# Fitting a nanobody to the loop and helix of an HlyU family regulator

A glutamine, able to hydrogen-bond through both its side chain and its backbone, sits in a loop just ahead of a helix in this target, an HlyU family transcriptional regulator from Neptunomonas. The nanobody variants below were ranked as candidate binders to that protein. Every structure and outcome was computed, and none rests on a binding measurement.

Target sequence: MSIINILTSLFSTKESREKNYQTEQYKGYVITAQPLSENGQYRINGTVTKDELSHNFIRADQFPSEALCQQETFRKAKLLIDQQGDSLFN

Starting nanobody: QLQLVESGGGLVQAGGSLRLSCTASGSVYSMGWFRQGPGKEREFVAYILISDGIIYYADSVKGRFTISRDNAKNTLYLQMNSLKSEDTAVYYCAANRGATFYGDWVWGKGTRVTVSS

A model of the two together, with the target as the first chain:
């Protein structure tokens, strides 16, 4: 087994490249939209943070566009914040 | 069963306007417009969540395109103003039949828009 093949595999970065996730501040919380790419569609995945506390949410909703998925993720996060506030972190 | 029929595509000069229509044959929860330019991935253009009244636009079309709906005719419109050559694409109507967006996308056949400089 060649060490070069192992290093080439580790440097194949087509995927592990960190995306610039979109964020939005809302009522003192930070919302991060992190769409999951699945079979050419995007599933809702987001994180709500405040101070050092964090709440992740995932939904079954899938969209044919990352940008549309991001916008809906922000809307759902705002609904969660409006309904639960800091209780999200329990 | 659900069918979406687009119309209104064509050839137009840059700076001009077009209005696209999409008629749904049955009830839907959300509808919108997507487009695919030559050699590009399909991208969202404008979308409406009908029961919520929420409208989304792609950044590239904000201020130039307006989505609207005639509920009596079950028809969605896309008014496209100040058209640019980069707006050249096949425009697809798409809809989701369910309250959840799980896998139930229905697509029209598309209508071609060509913007000449």

Numbering is sequential along each chain and follows no antibody scheme. Every swap was in the binder, and each step was made from, and compared with, the best design so far.

## The CDR2 region and its neighbours

Step 1, Y56E, was expected to be a weaker binder than the start. It replaced an aromatic ring on the strand leaving CDR2 with a negative charge. Neither design could be placed reliably on the target, so contacts could not explain the result.

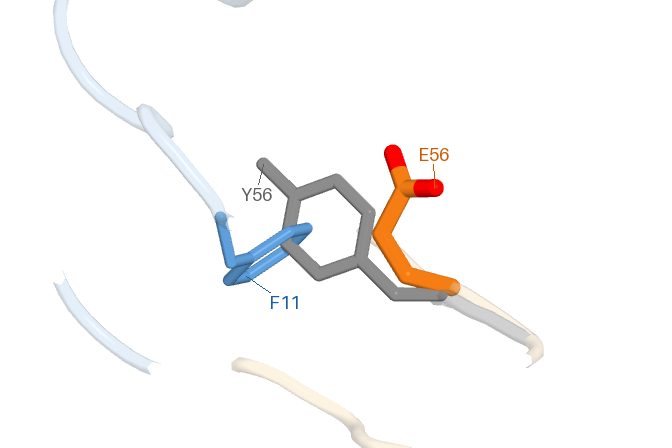
Y56E near target F11, with the old side chain in gray, the new one in orange and target residues in blue. The close-ups each come from a single predicted structure, whose polar contacts are dashed; only those that persist from model to model count as bonds in the text.

Step 2, Y47A+Y56R, was also predicted to be weaker. It removed the tyrosines on either side of the CDR2 turn, leaving a methyl group and a positive charge. The binding position stayed uncertain, and neither swap could be blamed alone.

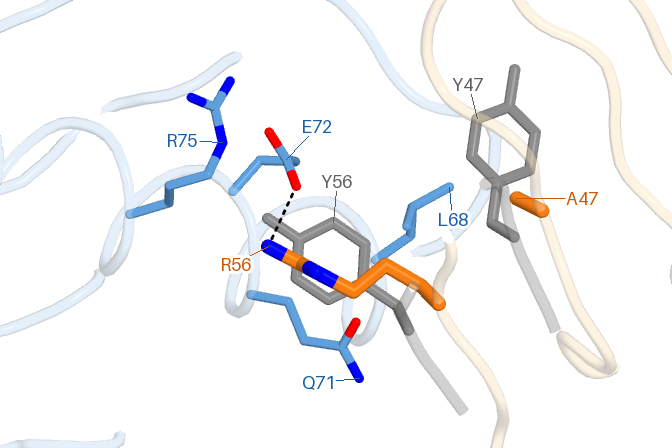
Y47A+Y56R with target L68, Q71, E72 and R75.

In step 3, Y47T+F101P lowered the expected binding strength. Threonine is much smaller than tyrosine, and proline would restrict the CDR3 backbone, but no dependable complex showed whether either mattered.

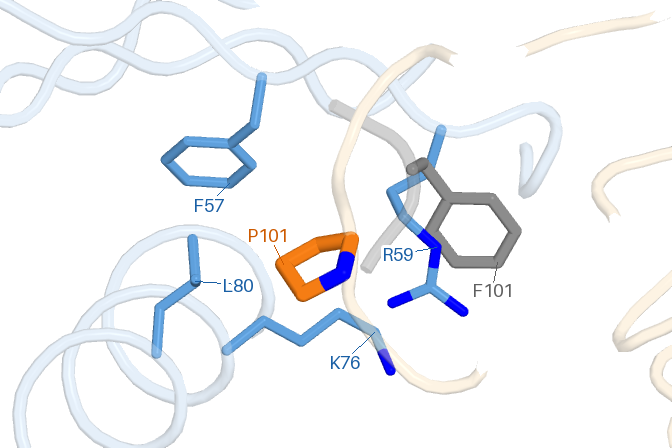
F101P with target F57, R59, K76 and L80.

Y56N+F101Y, step 4, gave a weaker predicted binder. Position 56 traded its ring for a short amide, while the ring at 101 gained a hydroxyl. Their partners on the target remained unclear.

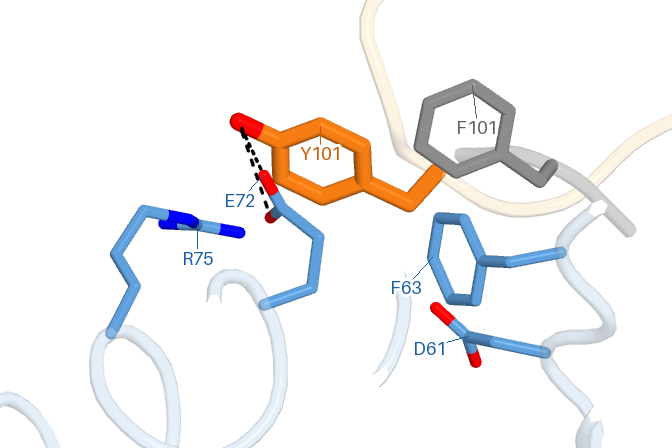
F101Y with target D61, F63, E72 and R75.

## Hydrophobic side chains across CDR2 and CDR3

Step 5 made F101M+W105R, and weaker binding was expected. Two CDR3 aromatics became flexible chains, one of them charged, and the nanobody still had no settled position.

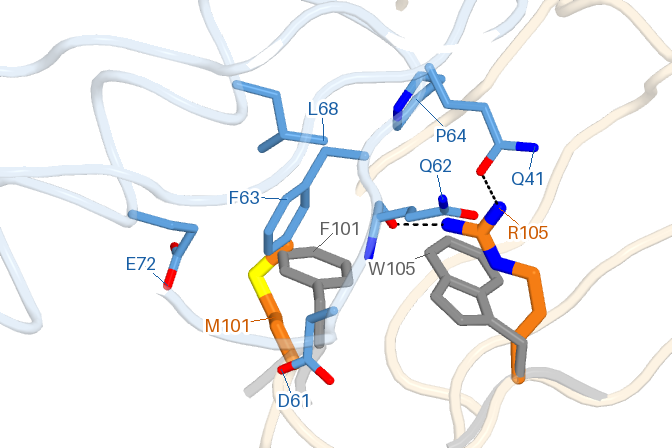
F101M+W105R with target Q41, D61, Q62, F63, P64, L68 and E72.

For step 6, I54L+F101D, the prediction was again a weaker binder. Putting an acid in place of phenylalanine was chemically more drastic than exchanging isoleucine for its isomer, but the two effects were not separated.

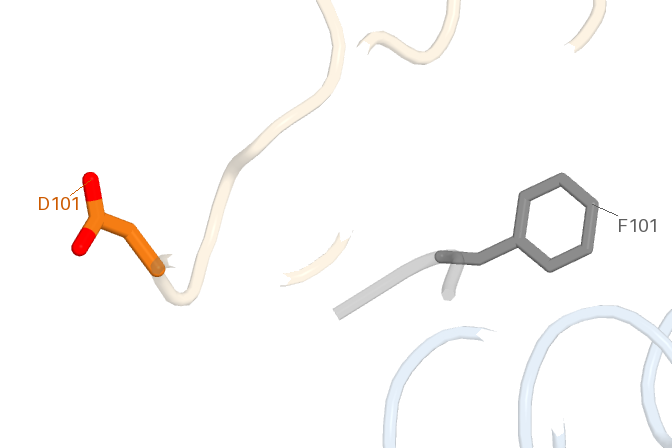
F101D, with no target residue close enough to be drawn.

Step 7, Y56F+W105S, was expected to bind more weakly. It took the hydroxyl from position 56 and the whole indole from 105, with no trustworthy contacts to interpret.

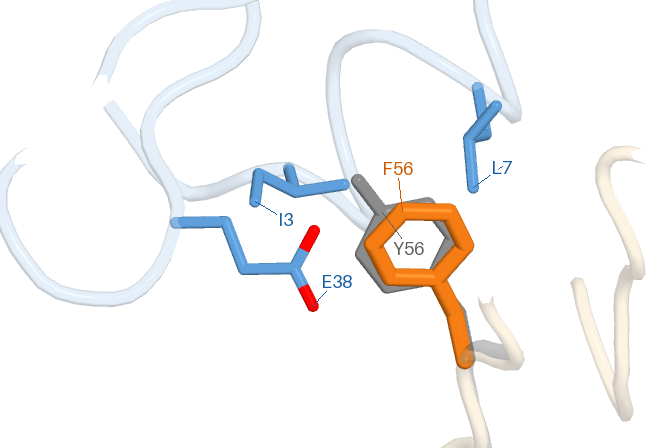
Y56F with target I3, L7 and E38.

With L49N+Y56D, step 8 was modelled as a weaker binder. Both swaps exchanged hydrophobic surface around CDR2 for short polar groups, though the complex was too uncertain to confirm that as the cause.

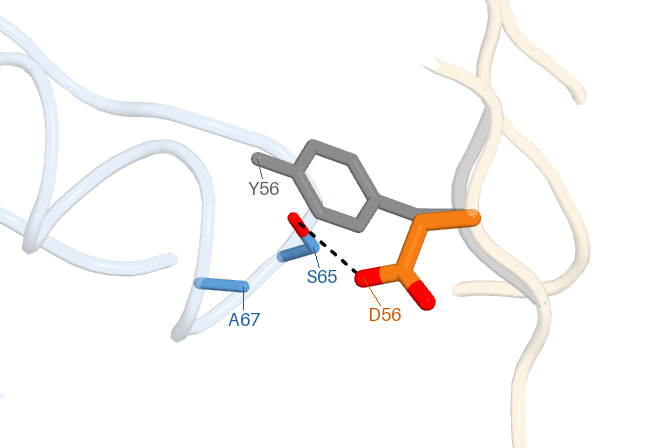
Y56D with target S65 and A67.

Step 9, D52A+Y56F, also weakened predicted binding, so the start remained the best design so far. A carboxylate and a hydroxyl were removed, both potential hydrogen-bonding groups, but no partners could be assigned to them.

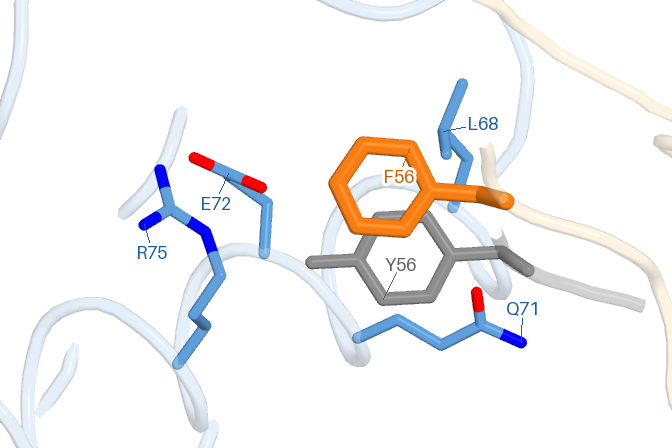
Y56F with target L68, Q71, E72 and R75.

Step 10, N96T+Y102G, was expected to be a stronger binder, and both swaps were carried forward. The nanobody now had a well-defined position on the target. Its T96 made no consistent contact, and its G102 only grazed target Q62, so direct contacts hardly explained the gain. Losing a bulky ring may have let CDR3 settle against the target loop, although neither swap was tested alone.

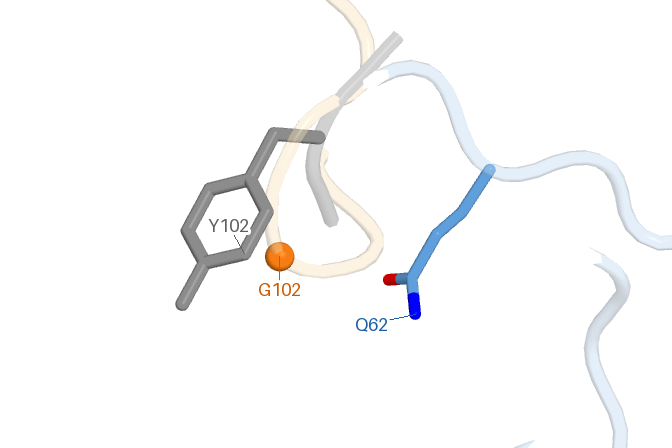
Y102G with target Q62.

## Along the target helix and the edge of its loop

In step 11, Y56T+W105A produced a much weaker predicted binder. Binder Y56 had rested against L68 and Q71 of the target helix and hydrogen-bonded to its E72 and R75. Binder W105 had lain against target F63 and P64, with a hydrogen bond to the backbone of target Q62. The variant lost its defined position, plausibly because threonine and alanine were too short to replace those contacts.

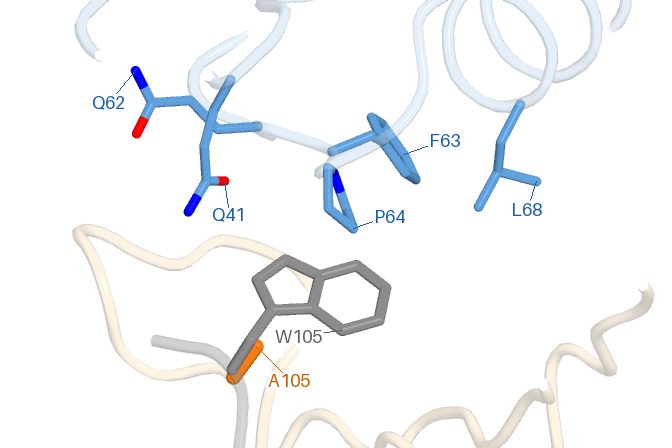
W105A with target Q41, Q62, F63, P64 and L68.

Step 12, F101L alone, was expected to be weaker. Binder F101 had only brushed target A60, D61 and Q62, yet with leucine the complex became uncertain. Such light contacts did not explain the loss.

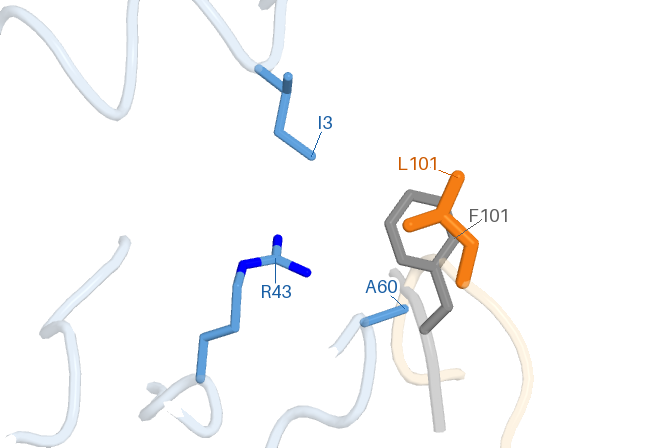
F101L with target I3, R43 and A60.

L49D+F101M, step 13, was predicted to be a far weaker binder. Binder L49 had sat at the fringe of target E72 and R75, and binder F101 at the fringe of the target loop. An aspartate at 49 might have been repelled by target E72 or been costly to shield from water. The variant could not be placed reliably, however, and the methionine may have contributed.

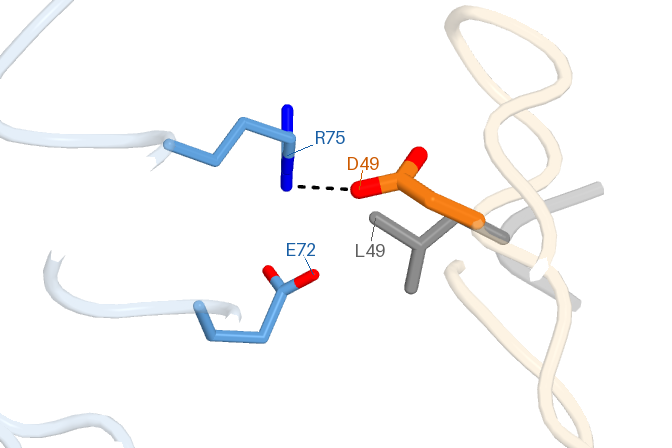
L49D with target E72 and R75.

Step 14 made I54V+Y56F, and much weaker binding was expected. Binder I54 had leaned on target R75, while binder Y56 had hydrogen-bonded to that arginine and to target E72. Valine is a carbon shorter and phenylalanine lacks the hydroxyl, and with both the defined complex was lost. This suggested that even conservative swaps could disturb the fit around the target's charged pair.

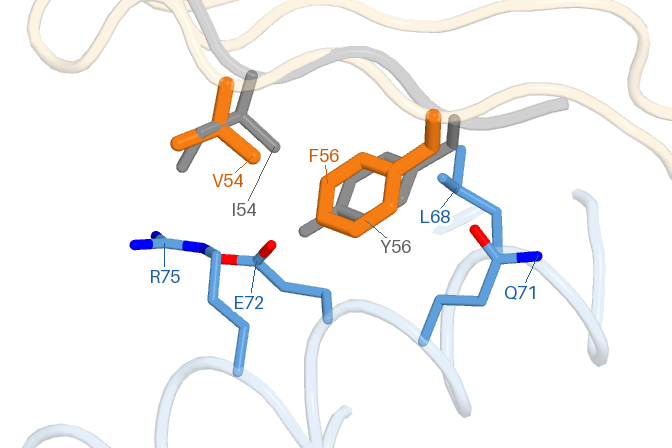
I54V+Y56F with target L68, Q71, E72 and R75.

Step 15, I55T+F101G, came out as a weaker predicted binder, leaving step 10 as the best design so far. Binder I55 had no lasting target contact and binder F101 only marginal ones. The variant's position was uncertain, and the contacts offered no clear reason.

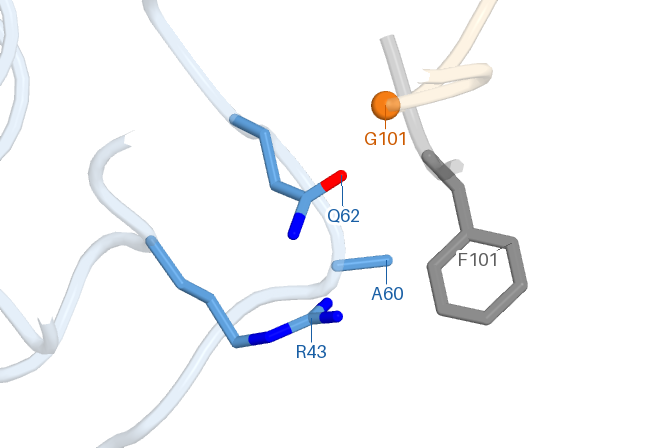
F101G with target R43, A60 and Q62.

## CDR3 around target Q62

Step 16, W105Y, was expected to be a much stronger binder and was kept. Like the tryptophan, binder Y105 lay against target F63 and P64 and hydrogen-bonded to the backbone of target Q62, but it also met target Q41. Elsewhere, binder F44 gained contact with target A67, and the backbone of binder G103 formed a hydrogen bond to target Q41. As the only swap, it earned the credit. The smaller ring probably let the surrounding surfaces seat better while still supplying an aromatic face and a polar group.

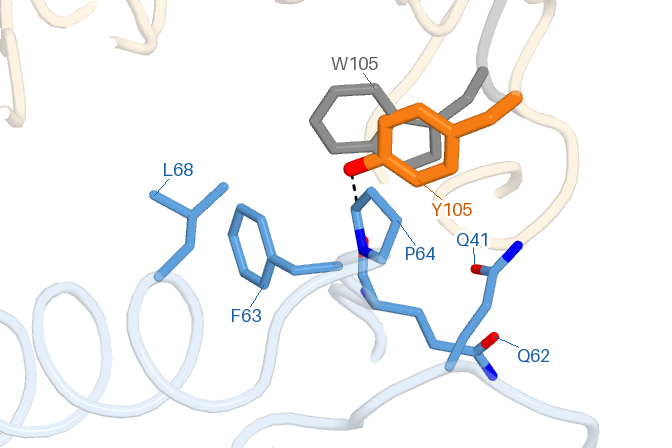
W105Y with target Q41, Q62, F63, P64 and L68.

In step 17, T96N+F101G gave a stronger predicted binder, and both swaps were carried forward. Neither position had held a steady contact in the step 16 design. Now the binder's restored N96 lightly touched target Q62, and its G101 made a backbone-to-backbone hydrogen bond with the same residue. Glycine's flexibility may have allowed that pairing. F101G had also been part of the losing step 15, so any benefit appeared to depend on the accompanying swap or on having Y105 in the binder.

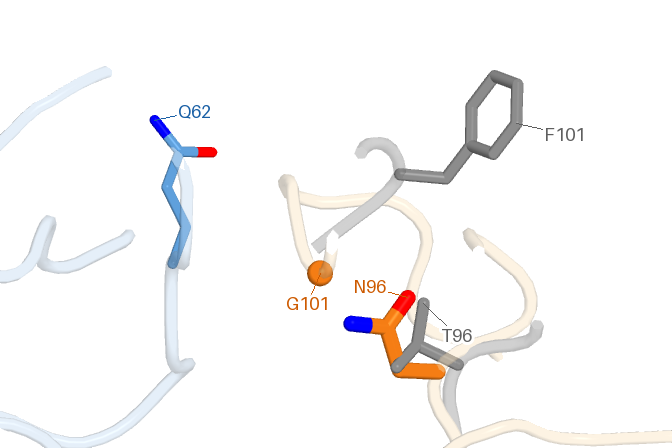
T96N+F101G with target Q62.

Step 18, I54F+G103R, was expected to be a far weaker binder and was dropped. Binder F54 still rested on target R75. The backbone of binder G103 had hydrogen-bonded to target Q41 and Q62, whereas R103 kept the bond to Q41 and merely lay against Q62. Binder F44 gained contact with target Q71, but binder Y56 lost its packing against target E72. The added bulk may have shifted the interface, with either swap or both responsible.

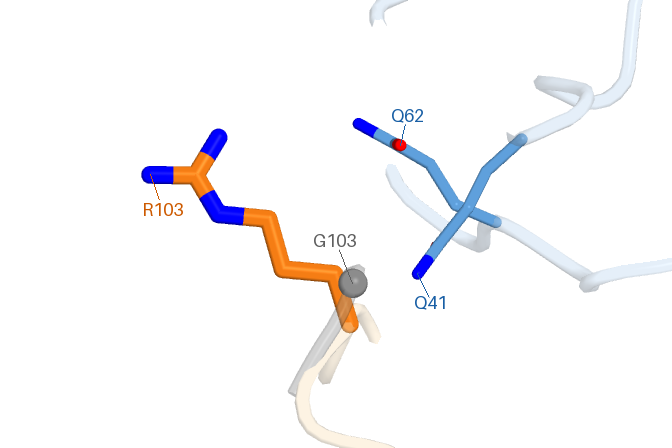
G103R with target Q41 and Q62.

For step 19, G101V+Y105R, the prediction was much weaker binding, and neither swap was kept. Binder G101 had paired with the backbone of target Q62. Binder Y105 had bonded to that backbone too, nestled among target Q41, Q62, F63 and P64. The variant had no reliable position, perhaps because valine restricted the loop or because arginine could not fill the ring's place.

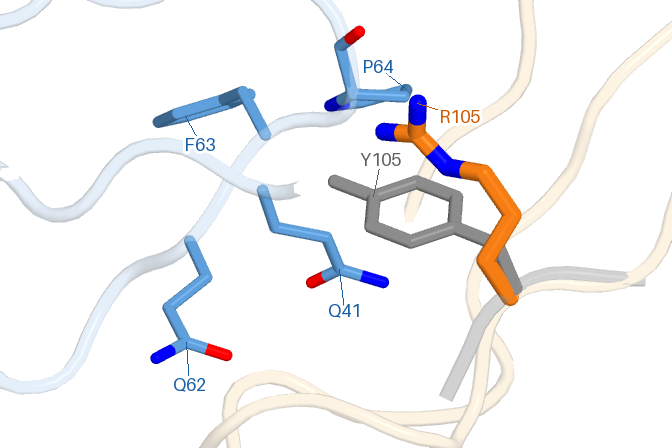
Y105R with target Q41, Q62, F63 and P64.

## The whole interface

The best design overall came from step 17 and was expected to be a much stronger binder than the start. It differed by F101G+Y102G+W105Y, and its interface was modelled with confidence.

Final nanobody: QLQLVESGGGLVQAGGSLRLSCTASGSVYSMGWFRQGPGKEREFVAYILISDGIIYYADSVKGRFTISRDNAKNTLYLQMNSLKSEDTAVYYCAANRGATGGGDYVWGKGTRVTVSS

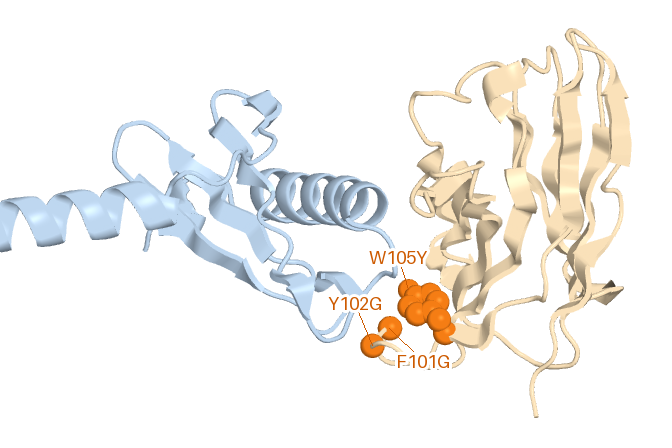
The final complex, with the target in pale blue, the binder in pale orange and the side chains that differ from the start as orange spheres.

At the target loop, the predictions favored a CDR3 that offered its backbone and a well-fitted aromatic ring. Binder glycines at 101 and 103 hydrogen-bonded to target Q62, with G103 also reaching target Q41, and another glycine lay between them. At binder position 105, tyrosine clearly outranked tryptophan. The binder's framework completed this patch, with F34 and W107 against target P64.

At the target helix, the predictions favored hydrophobic contact combined with polar partners for the charged residues. Binder F44 covered target A67 and L68, binder Y47 met target L68, and the backbone of binder Y57 bonded to target Q71. Binder Y56 lay along the helix and hydrogen-bonded to target E72 and R75. Binder I54 rested on that arginine, and binder D52 formed a salt bridge with it, despite sitting near the like charge of target E72.

Variants ranked lower when they replaced binder Y47 or Y56, made 49 polar, altered 52 or 54, put arginine at 103, or removed the ring at 105. Most of those swaps came in pairs, so they are cautions rather than isolated effects. Overall, the predictions favored keeping the helix-facing side chains intact, with tyrosines at 56 and 105 and a glycine-rich stretch beside the target's glutamine.